The target is a bacterial VRR-NUC domain-containing protein.

Target sequence: MLESKIEAKVTEYAKKQGLLVYKFTSPNNKGVPDRIFIYKGNVFFIEFKSARGRFSKLQKFTIEQIKNNSIAVYTVRNVQHGIRIIKNYVDREKLY

Starting nanobody, numbered sequentially along the chain: QVQLVESGGGLVQAGGSLKVSCAASGRDLSFYAMAWFRQAPGKEREFVSGINFRGSTLYADSVKGRFTISRDNTKNTVSLQMDSLKPEDTAVYYCAAREGPPPIPTNPNDYDYWGQGTQVTVSS

Predicted structure:
């Protein structure tokens, strides 16, 4: 429940700030991150975990592949951290 | 939750070289912009160099060509190699970190975590 509550609060905040936020699934790959976020030319993912949540081998592999293609996958274990990431895209954005 | 510790400062003669390092603990640096700032007595803290998680770098004009920023993900460290040092490079050098988008901020207010600094003194 804590993981899903973290996800809901961060997602609600991001939508209020004008981000597009979708649940992200791949029928053939269960290792994909939980949510995709889109804002003004930026695409990034957040994987939500409880404080002690662990990554499967498939999750680790999938996240590394996404990172190797220059797309961020953030691991968020509390609401404050997730909100800080969203704010850093919205309030202090200096995009190239 | 992220702790940054600088090291490697010291006294060096003009024209010399020095390497400062920043070690992070509490979290890895995978999706952080890391930067070095410096502050001389009586001056505001100023941007020196930064590196993002994609490996792109940015340098202040005053250090371009003399300083090289790098990071080592296996050691969770960021380093600044400072060559051709000048007396005006004398300052406390601070490591800073910000998790988020790839662009490297140059404003110190955009950074979430800071080290305590390491003194670099360049004598003539």
């Amino acid at each position: 429940m804590l993981e899903s509550k973290i996800e809901a609060k961060v997602t609600e905040y991001a939508k209020k700030q004008g981000l597009l936020v979708y649940k992200f699934t791949s029928p053939n790959n269960k290792g994909v991150p939980d949510r995709i976020f889109i804002y003004k030319g930026n695409v990034f993912f957040i994987e939500f975990k409880s404080a002690r949540g662990r990554f499967s081998k498939l999750q680790k592999f999938t996240i590394e592949q996404i990172k190797n293609n220059s797309i961020a996958v953030y691991t968020v274990r509390n609401v404050q951290h997730g909100i800080r990431i969203i704010k850093n895209y919205v309030d202090r954005e200096k995009l190239y | 939750q992220v702790q940054l510790v600088e090291s490697g400062g010291g006294l060096v003669q003009a024209g010399g070289s020095l390497k400062v390092s920043c070690a992070a603990s509490g979290r890895d640096l995978s999706f952080y912009a890391m930067a070095w700032f410096r502050q001389a007595p009586g001056k505001e803290r100023e941007f020196v160099s930064g590196i993002n998680f994609r490996g792109s770098t940015l340098y202040a004009d005053s250090v371009k060509g003399r300083f090289t920023i790098s990071r080592d993900n296996t050691k969770n460290t960021v380093s600044l190699q400072m060559d051709s040092l000048k007396p005006e490079d004398t300052a406390v050098y601070y490591c800073a970190a910000r998790e988020g988008p790839p662009p490297i901020p140059t404003n110190p207010n955009d950074y979430d975590y800071w080290g305590q600094g390491t003194q670099v003194t360049v004598s003539s």

All structures and binding outcomes described here come from prediction rather than measurement.

Round 1 changes the binder's phenylalanine 53 to isoleucine and leucine 58 to valine. According to the structural model, the pair greatly decreases binding relative to the starting design, which serves as the reference until a variant betters it. Phe53, in CDR2, rests against target Ala72, while Leu58 has no steady contact. The variant cannot be placed reliably, so loss of the aromatic ring is only a plausible cause.

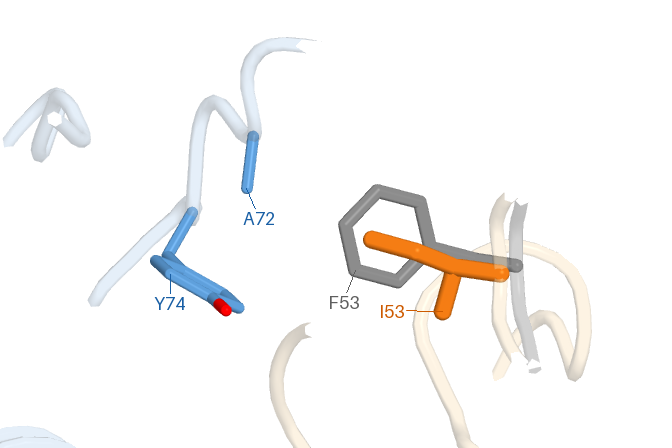
Phenylalanine 53 to isoleucine, overlaid on the reference pose, with the old side chain gray, the new one orange and target Ala72 and Tyr74 blue. Each close-up shows one of several predicted models, with close polar atoms joined by dashes; only those that persist from model to model count as bonds in the text.

Round 2 combines phenylalanine 31 to leucine, phenylalanine 53 to arginine and proline 103 to leucine. Against the target, this variant is predicted to perform far worse than the reference. Phe31, in CDR1, covers target Lys67, Ala72, Val73 and Tyr74, and Pro103, in CDR3, meets target Leu95 and Tyr96. With Phe53 also gone, three packing sites change together, and no dependable pose emerges to separate their effects.

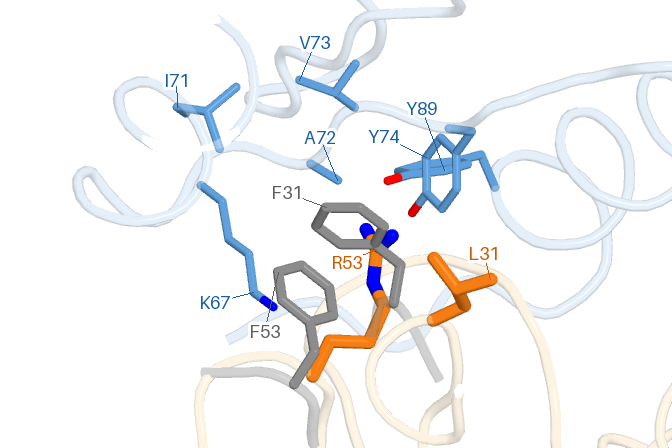
Phenylalanine 31 to leucine and phenylalanine 53 to arginine, overlaid on the reference pose near target Lys67, Ala72 and Tyr74.

Round 3 changes proline 101 to leucine, which is expected to make binding weaker. Pro101 lies against Asn88 and Tyr89 on a target helix, whereas the leucine variant finds no clear placement. Both residues are nonpolar, so proline's compact shape or its restraint of the CDR3 backbone probably matters.

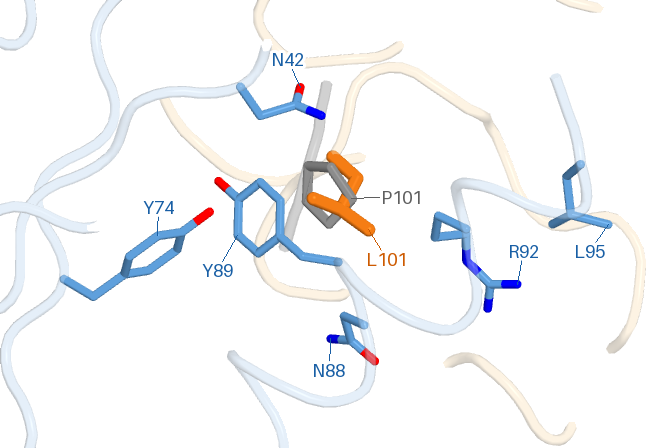
Proline 101 to leucine, with target Tyr74, Asn88 and Tyr89.

Round 4 brings arginine 54 to glutamine, glutamate 99 to glycine and proline 103 to serine, and registers as a predicted regression. In the reference, Arg54 hydrogen-bonds to the backbone of target Ser70. Binder Glu99 lies across target Tyr74, His81 and Ile85 and hydrogen-bonds to the histidine. Glycine cannot supply those side-chain contacts, but the variant's pose is uncertain and any of the mutations may contribute.

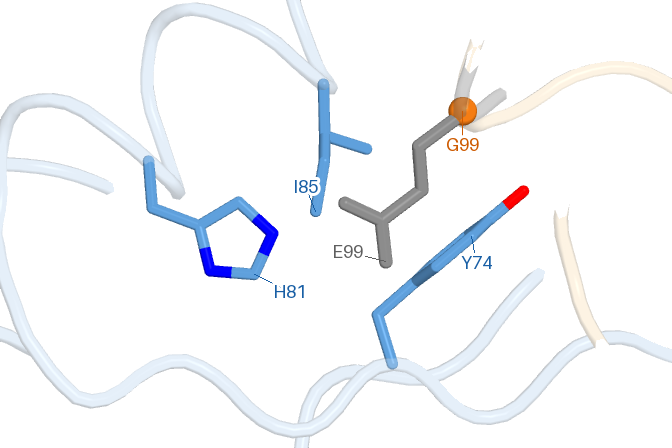
Glutamate 99 to glycine, overlaid on the reference pose near target Tyr74, His81 and Ile85.

Round 5 changes phenylalanine 31 to tryptophan. For modelled binding, this is very harmful. The phenyl ring fits between target Lys67 and the stretch from Ala72 to Tyr74, but tryptophan yields no convincing complex. The site may be unable to accommodate a fused double ring.

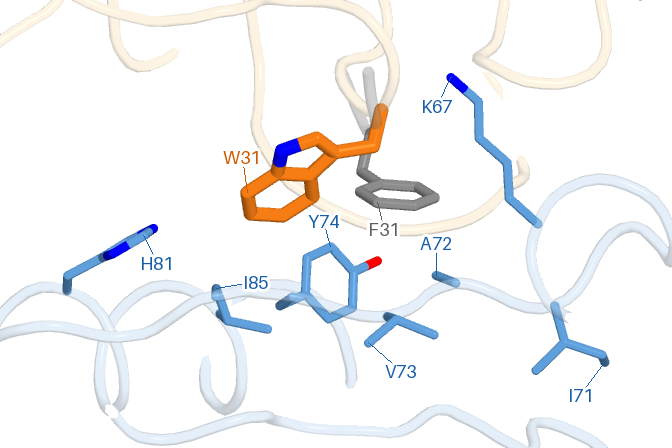
Phenylalanine 31 to tryptophan, overlaid on the reference pose near target Lys67, Ala72, Val73 and Tyr74.

Round 6 pairs proline 103 to phenylalanine with isoleucine 104 to leucine, and the upshot is poorer predicted binding. Pro103 contacts the target's terminal Leu95 and Tyr96, and Ile104 only grazes the latter. The variant has no settled pose, and the added hydrophobic bulk brings no evident reward.

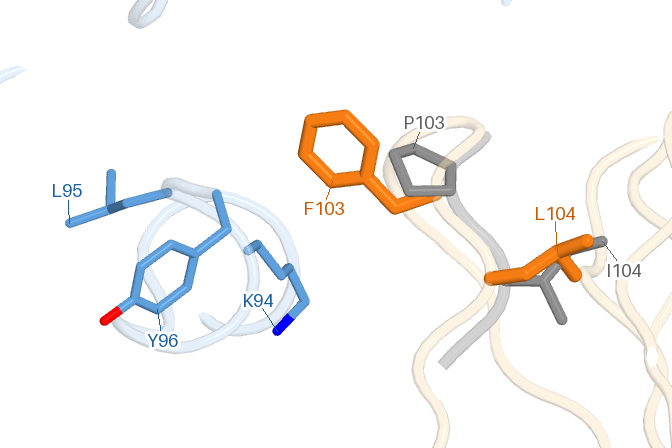
Proline 103 to phenylalanine and isoleucine 104 to leucine, with target Lys94, Leu95 and Tyr96.

Round 7 changes arginine 27 to asparagine, which according to the model leaves binding about the same. Arg27 leans on target His81 and hydrogen-bonds to it, while the shorter asparagine makes no lasting contact. That interaction therefore seems dispensable. The reference keeps its arginine.

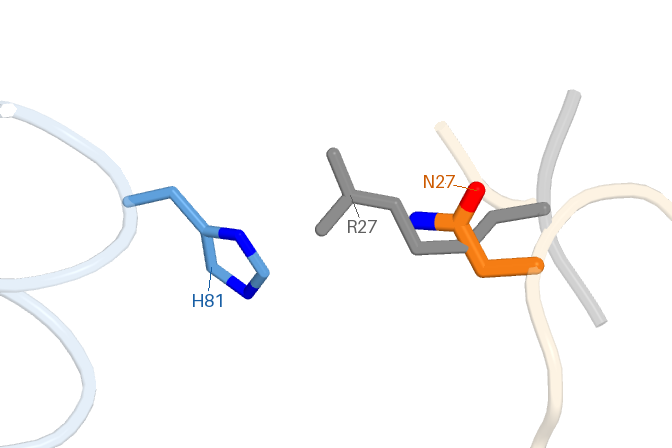
Arginine 27 to asparagine, with target His81.

Round 8 combines phenylalanine 53 to asparagine and glycine 100 to leucine. The variant performs far worse than the reference in the prediction. The backbone of Gly100 hydrogen-bonds to target Tyr74, a close approach that a side chain could obstruct. The ring against target Ala72 is also lost, however, and without a trustworthy pose either explanation remains open.

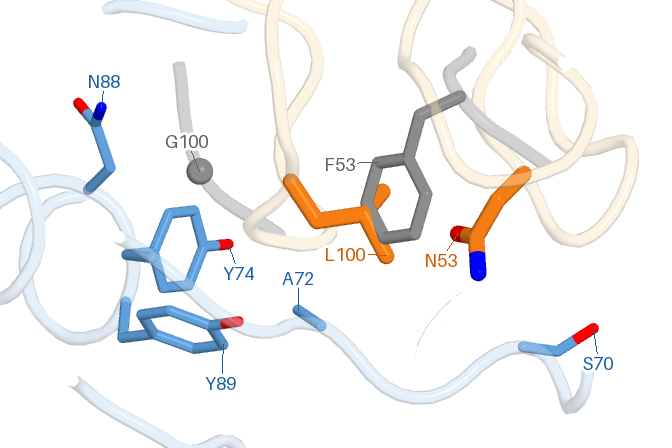
Glycine 100 to leucine and phenylalanine 53 to asparagine, with target Ala72, Tyr74 and Asn88.

Round 9 introduces phenylalanine 53 to leucine and aspartate 112 to glutamate, which together are expected to make binding much weaker. Asp112, in CDR3, forms a salt bridge with target Arg84 and a hydrogen bond with target Asn88. Glutamate keeps the charge but carries it farther out, and leucine stays hydrophobic but lacks a flat ring. Either change of shape could be responsible, since the new contacts cannot be established.

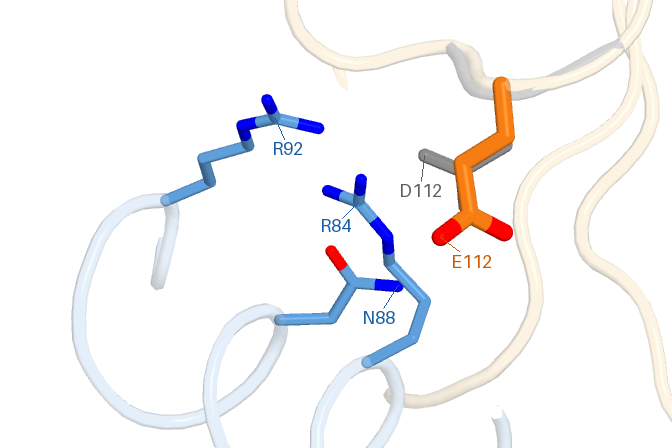
Aspartate 112 to glutamate, overlaid on the reference pose near target Arg84, Asn88 and Arg92.

Round 10 changes aspartate 112 to asparagine alone, a computed step back from the reference. Asparagine has nearly the same size and can still hydrogen-bond, but it cannot form the salt bridge with target Arg84. Although the variant's placement is unresolved, so close a comparison suggests that the negative charge itself matters.

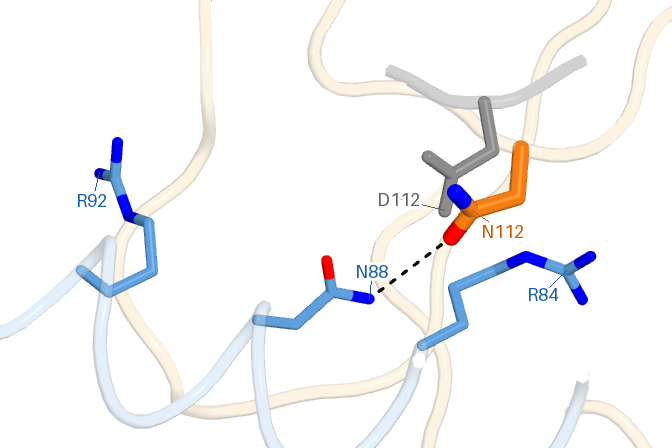
Aspartate 112 to asparagine, with target Arg84, Asn88 and Arg92.

Round 11 joins arginine 98 to threonine, proline 101 to phenylalanine and isoleucine 104 to valine. For predicted binding, the combination is harmful. Arg98 and Pro101 both rest on target Asn88 in the reference, and the variant adopts no reliable arrangement. The result agrees with round 3 without singling out the proline.

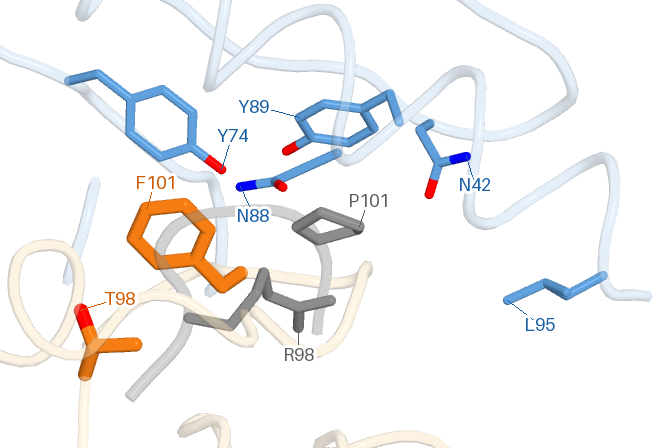
Proline 101 to phenylalanine and arginine 98 to threonine, with target Asn88, Tyr89 and Leu95.

Round 12 combines serine 30 to aspartate, proline 105 to glycine and aspartate 110 to serine. The result is greatly improved predicted binding, and this variant becomes the reference. Where Ser30 offers target Lys67 a hydrogen bond, Asp30 provides packing and a salt bridge. Gly105 brushes target Leu95 and Tyr96, where proline has no steady contact. Ser110 turns a glancing contact with target Lys94 into packing and hydrogen-bonds to the backbone of target Glu93.

Nearby, binder Arg98 gains a hydrogen bond to the backbone of target Lys94, and binder Thr106 and Asn107 pair backbone to backbone with target Tyr96. Binder Arg27 loses its hydrogen bond to target His81. Better charge pairing and a more adaptable CDR3 may both help, but no single mutation can be credited.

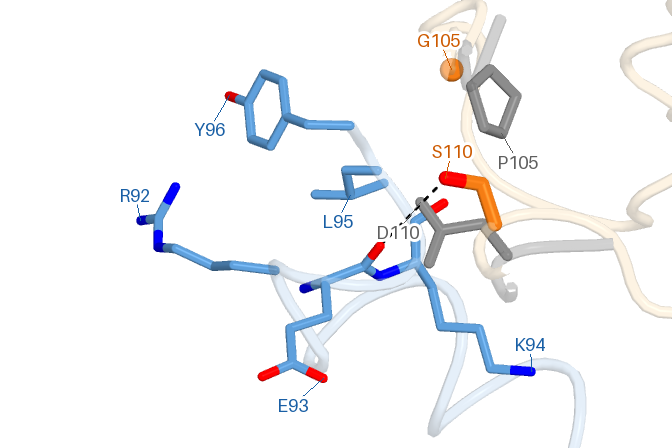
Aspartate 110 to serine and proline 105 to glycine, with target Glu93, Lys94, Leu95 and Tyr96.

Round 13 changes arginine 54 to alanine, which decreases binding according to the model. Alanine scarcely reaches target Ser70, giving up arginine's packing and its hydrogen bond to the backbone. More distant contacts also shift, including loss of the salt bridge between binder Asp112 and target Arg84. Arg54 may therefore help seat the whole binder.

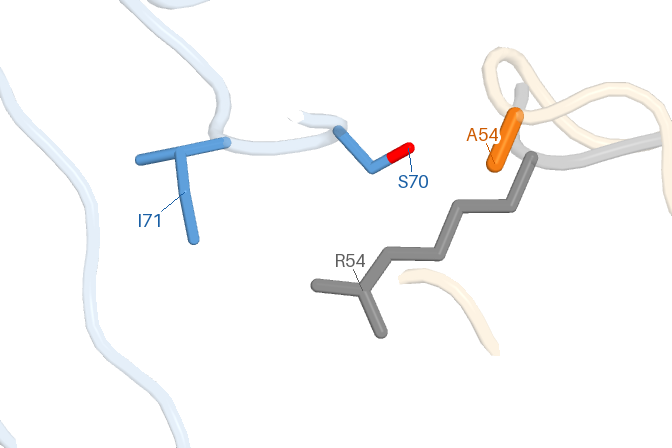
Arginine 54 to alanine, with target Ser70 and Ile71.

Round 14 pairs phenylalanine 31 to tyrosine with asparagine 109 to serine. The variant is predicted to perform on par with the reference and is not kept. Tyr31 preserves the ring's packing and adds a hydrogen bond to the backbone of target Val73. Meanwhile, position 109 loses a faint contact with target Lys94, and binder Thr106 and Asn107 lose their backbone bonds to target Tyr96. Gains and losses may cancel.

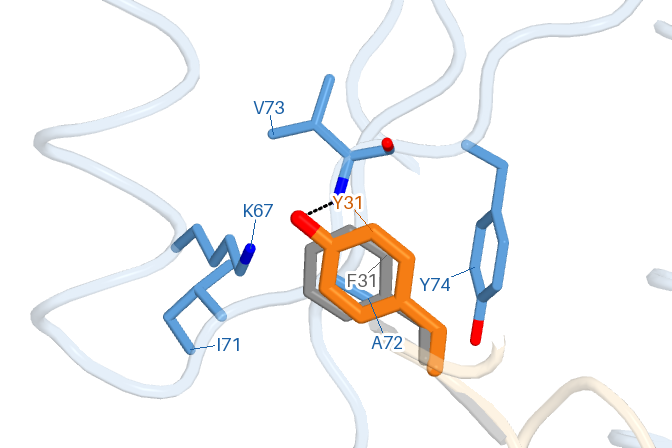
Phenylalanine 31 to tyrosine, with target Lys67, Ala72, Val73 and Tyr74.

Round 15 again makes phenylalanine 31 to tyrosine, now with proline 103 to aspartate. Adding these is expected to make binding tighter, and both enter the reference. Tyr31 once more bonds to the backbone of target Val73. Asp103 keeps proline's contact with target Leu95 and adds a salt bridge to target Arg92, which the earlier leucine, serine and phenylalanine could not offer. Binder Arg98 and Thr106 move their hydrogen bonds to the backbones of target Asn88 and Leu95, respectively. The new charge pair plausibly helps, though neither mutation is tested alone.

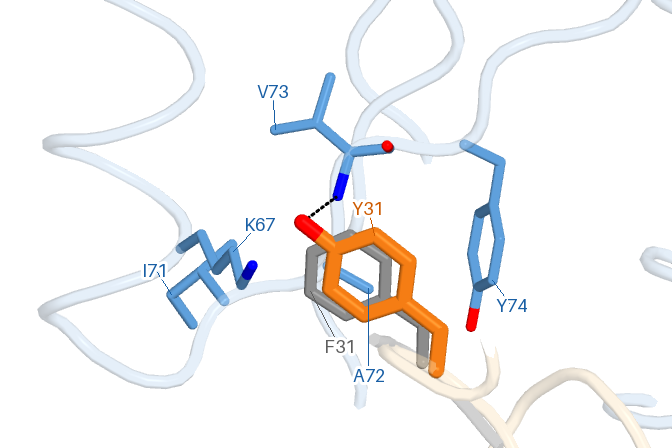
Phenylalanine 31 to tyrosine, beside target Lys67 and Ile71 through Tyr74.

Round 16 changes threonine 106 to valine and registers no appreciable predicted change, so threonine stays. Both residues hydrogen-bond to target Leu95 backbone to backbone, which may explain the tolerance. Valine's extra packing against target Tyr96 brings no apparent advantage.

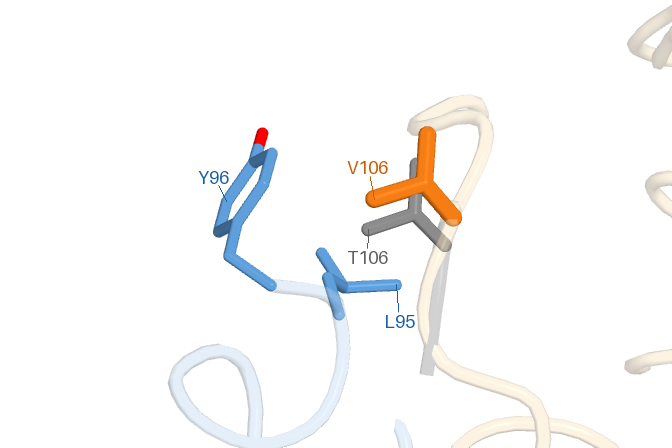
Threonine 106 to valine, with target Leu95 and Tyr96.

Round 17 combines tyrosine 31 to histidine and arginine 54 to aspartate. For modelled binding, the pair is severely harmful. The smaller, more polar His31 still meets target Lys67 and Ala72 but loses target Val73 and Tyr74, along with the hydrogen bond. The short Asp54 no longer holds target Ser70. Both losses fall along one stretch of the target and probably compound each other.

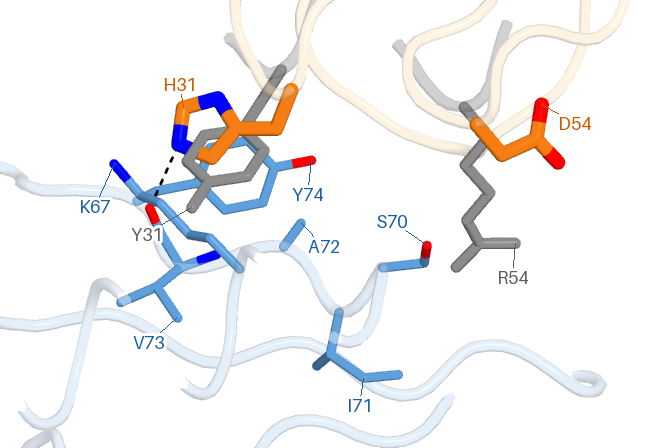
Tyrosine 31 to histidine and arginine 54 to aspartate, with target Lys67, Ser70, Val73 and Tyr74.

Round 18 changes phenylalanine 53 to tryptophan. The verdict is improved predicted binding, and the mutation joins the reference. By this stage Phe53 only skims target Ser70 and Ala72, whereas Trp53 packs against both. The broader ring probably fills space over these small loop residues, in contrast to the same substitution at position 31.

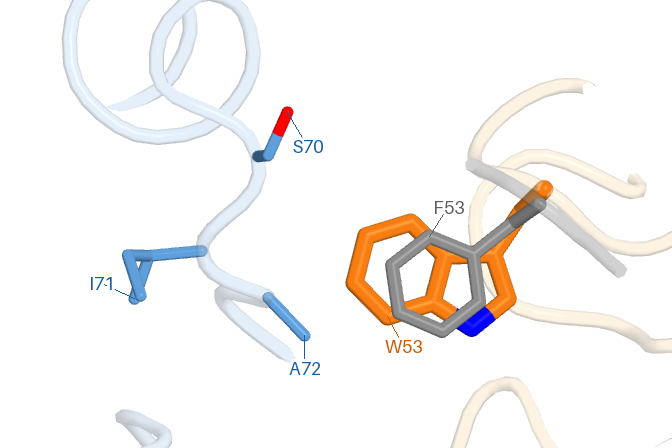
Phenylalanine 53 to tryptophan, with target Ser70, Ile71 and Ala72.

Round 19 pairs arginine 27 to alanine with aspartate 112 to lysine. According to the model, this decreases binding, and the reference stands. Ala27 loses contact with target His81. Lys112 gives up the hydrogen bond to target Asn88 and puts a positive charge beside target Arg84 in place of the salt bridge. Rounds 7 and 10 make the charge reversal the likelier cause, although it is not isolated here.

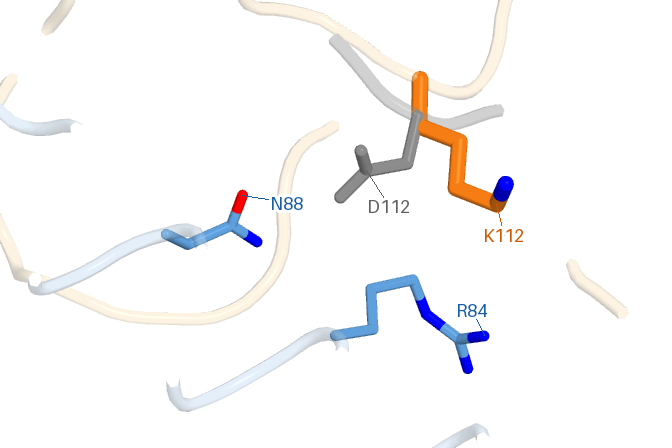
Aspartate 112 to lysine, with target Arg84 and Asn88.

The best design overall comes from round 18 and is predicted to bind far better than the start, with a confidently modelled interface. It carries Asp30, Tyr31, Trp53, Asp103, Gly105 and Ser110.

Final sequence: QVQLVESGGGLVQAGGSLKVSCAASGRDLDYYAMAWFRQAPGKEREFVSGINWRGSTLYADSVKGRFTISRDNTKNTVSLQMDSLKPEDTAVYYCAAREGPPDIGTNPNSYDYWGQGTQVTVSS

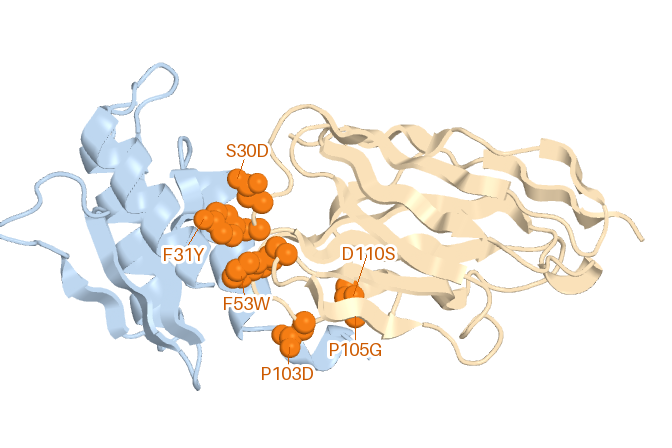
The whole final complex, with the target pale blue, the binder pale orange and the side chains that differ from the start as orange spheres.

The predictions favor a binder that covers the target from Ser70 to Tyr74 with aromatic rings sized to each site. Binder position 31 suits tyrosine or phenylalanine, position 53 prefers tryptophan, and Arg54 supplies the reach to bond to the target backbone. They also favor aspartates at binder positions 30, 103 and 112, facing target Lys67, Arg92 and Arg84, respectively, although only the last is tested by itself. In CDR3, the favored design keeps Arg98, Glu99, Gly100 and Pro101 against target Tyr74 and the adjoining helix. Its small Gly105 and Ser110 accompany backbone pairing with the target's C-terminus.

The changes to avoid, on these predictions, are tryptophan at binder position 31, shortening Arg54, replacing Pro101 with a bulky residue, and removing or reversing the charge of Asp112. Histidine at 31 and nonaromatic residues at 53 are also suspect, though they appear only alongside other mutations. Binder positions 27 and 106 tolerate the single substitutions tried.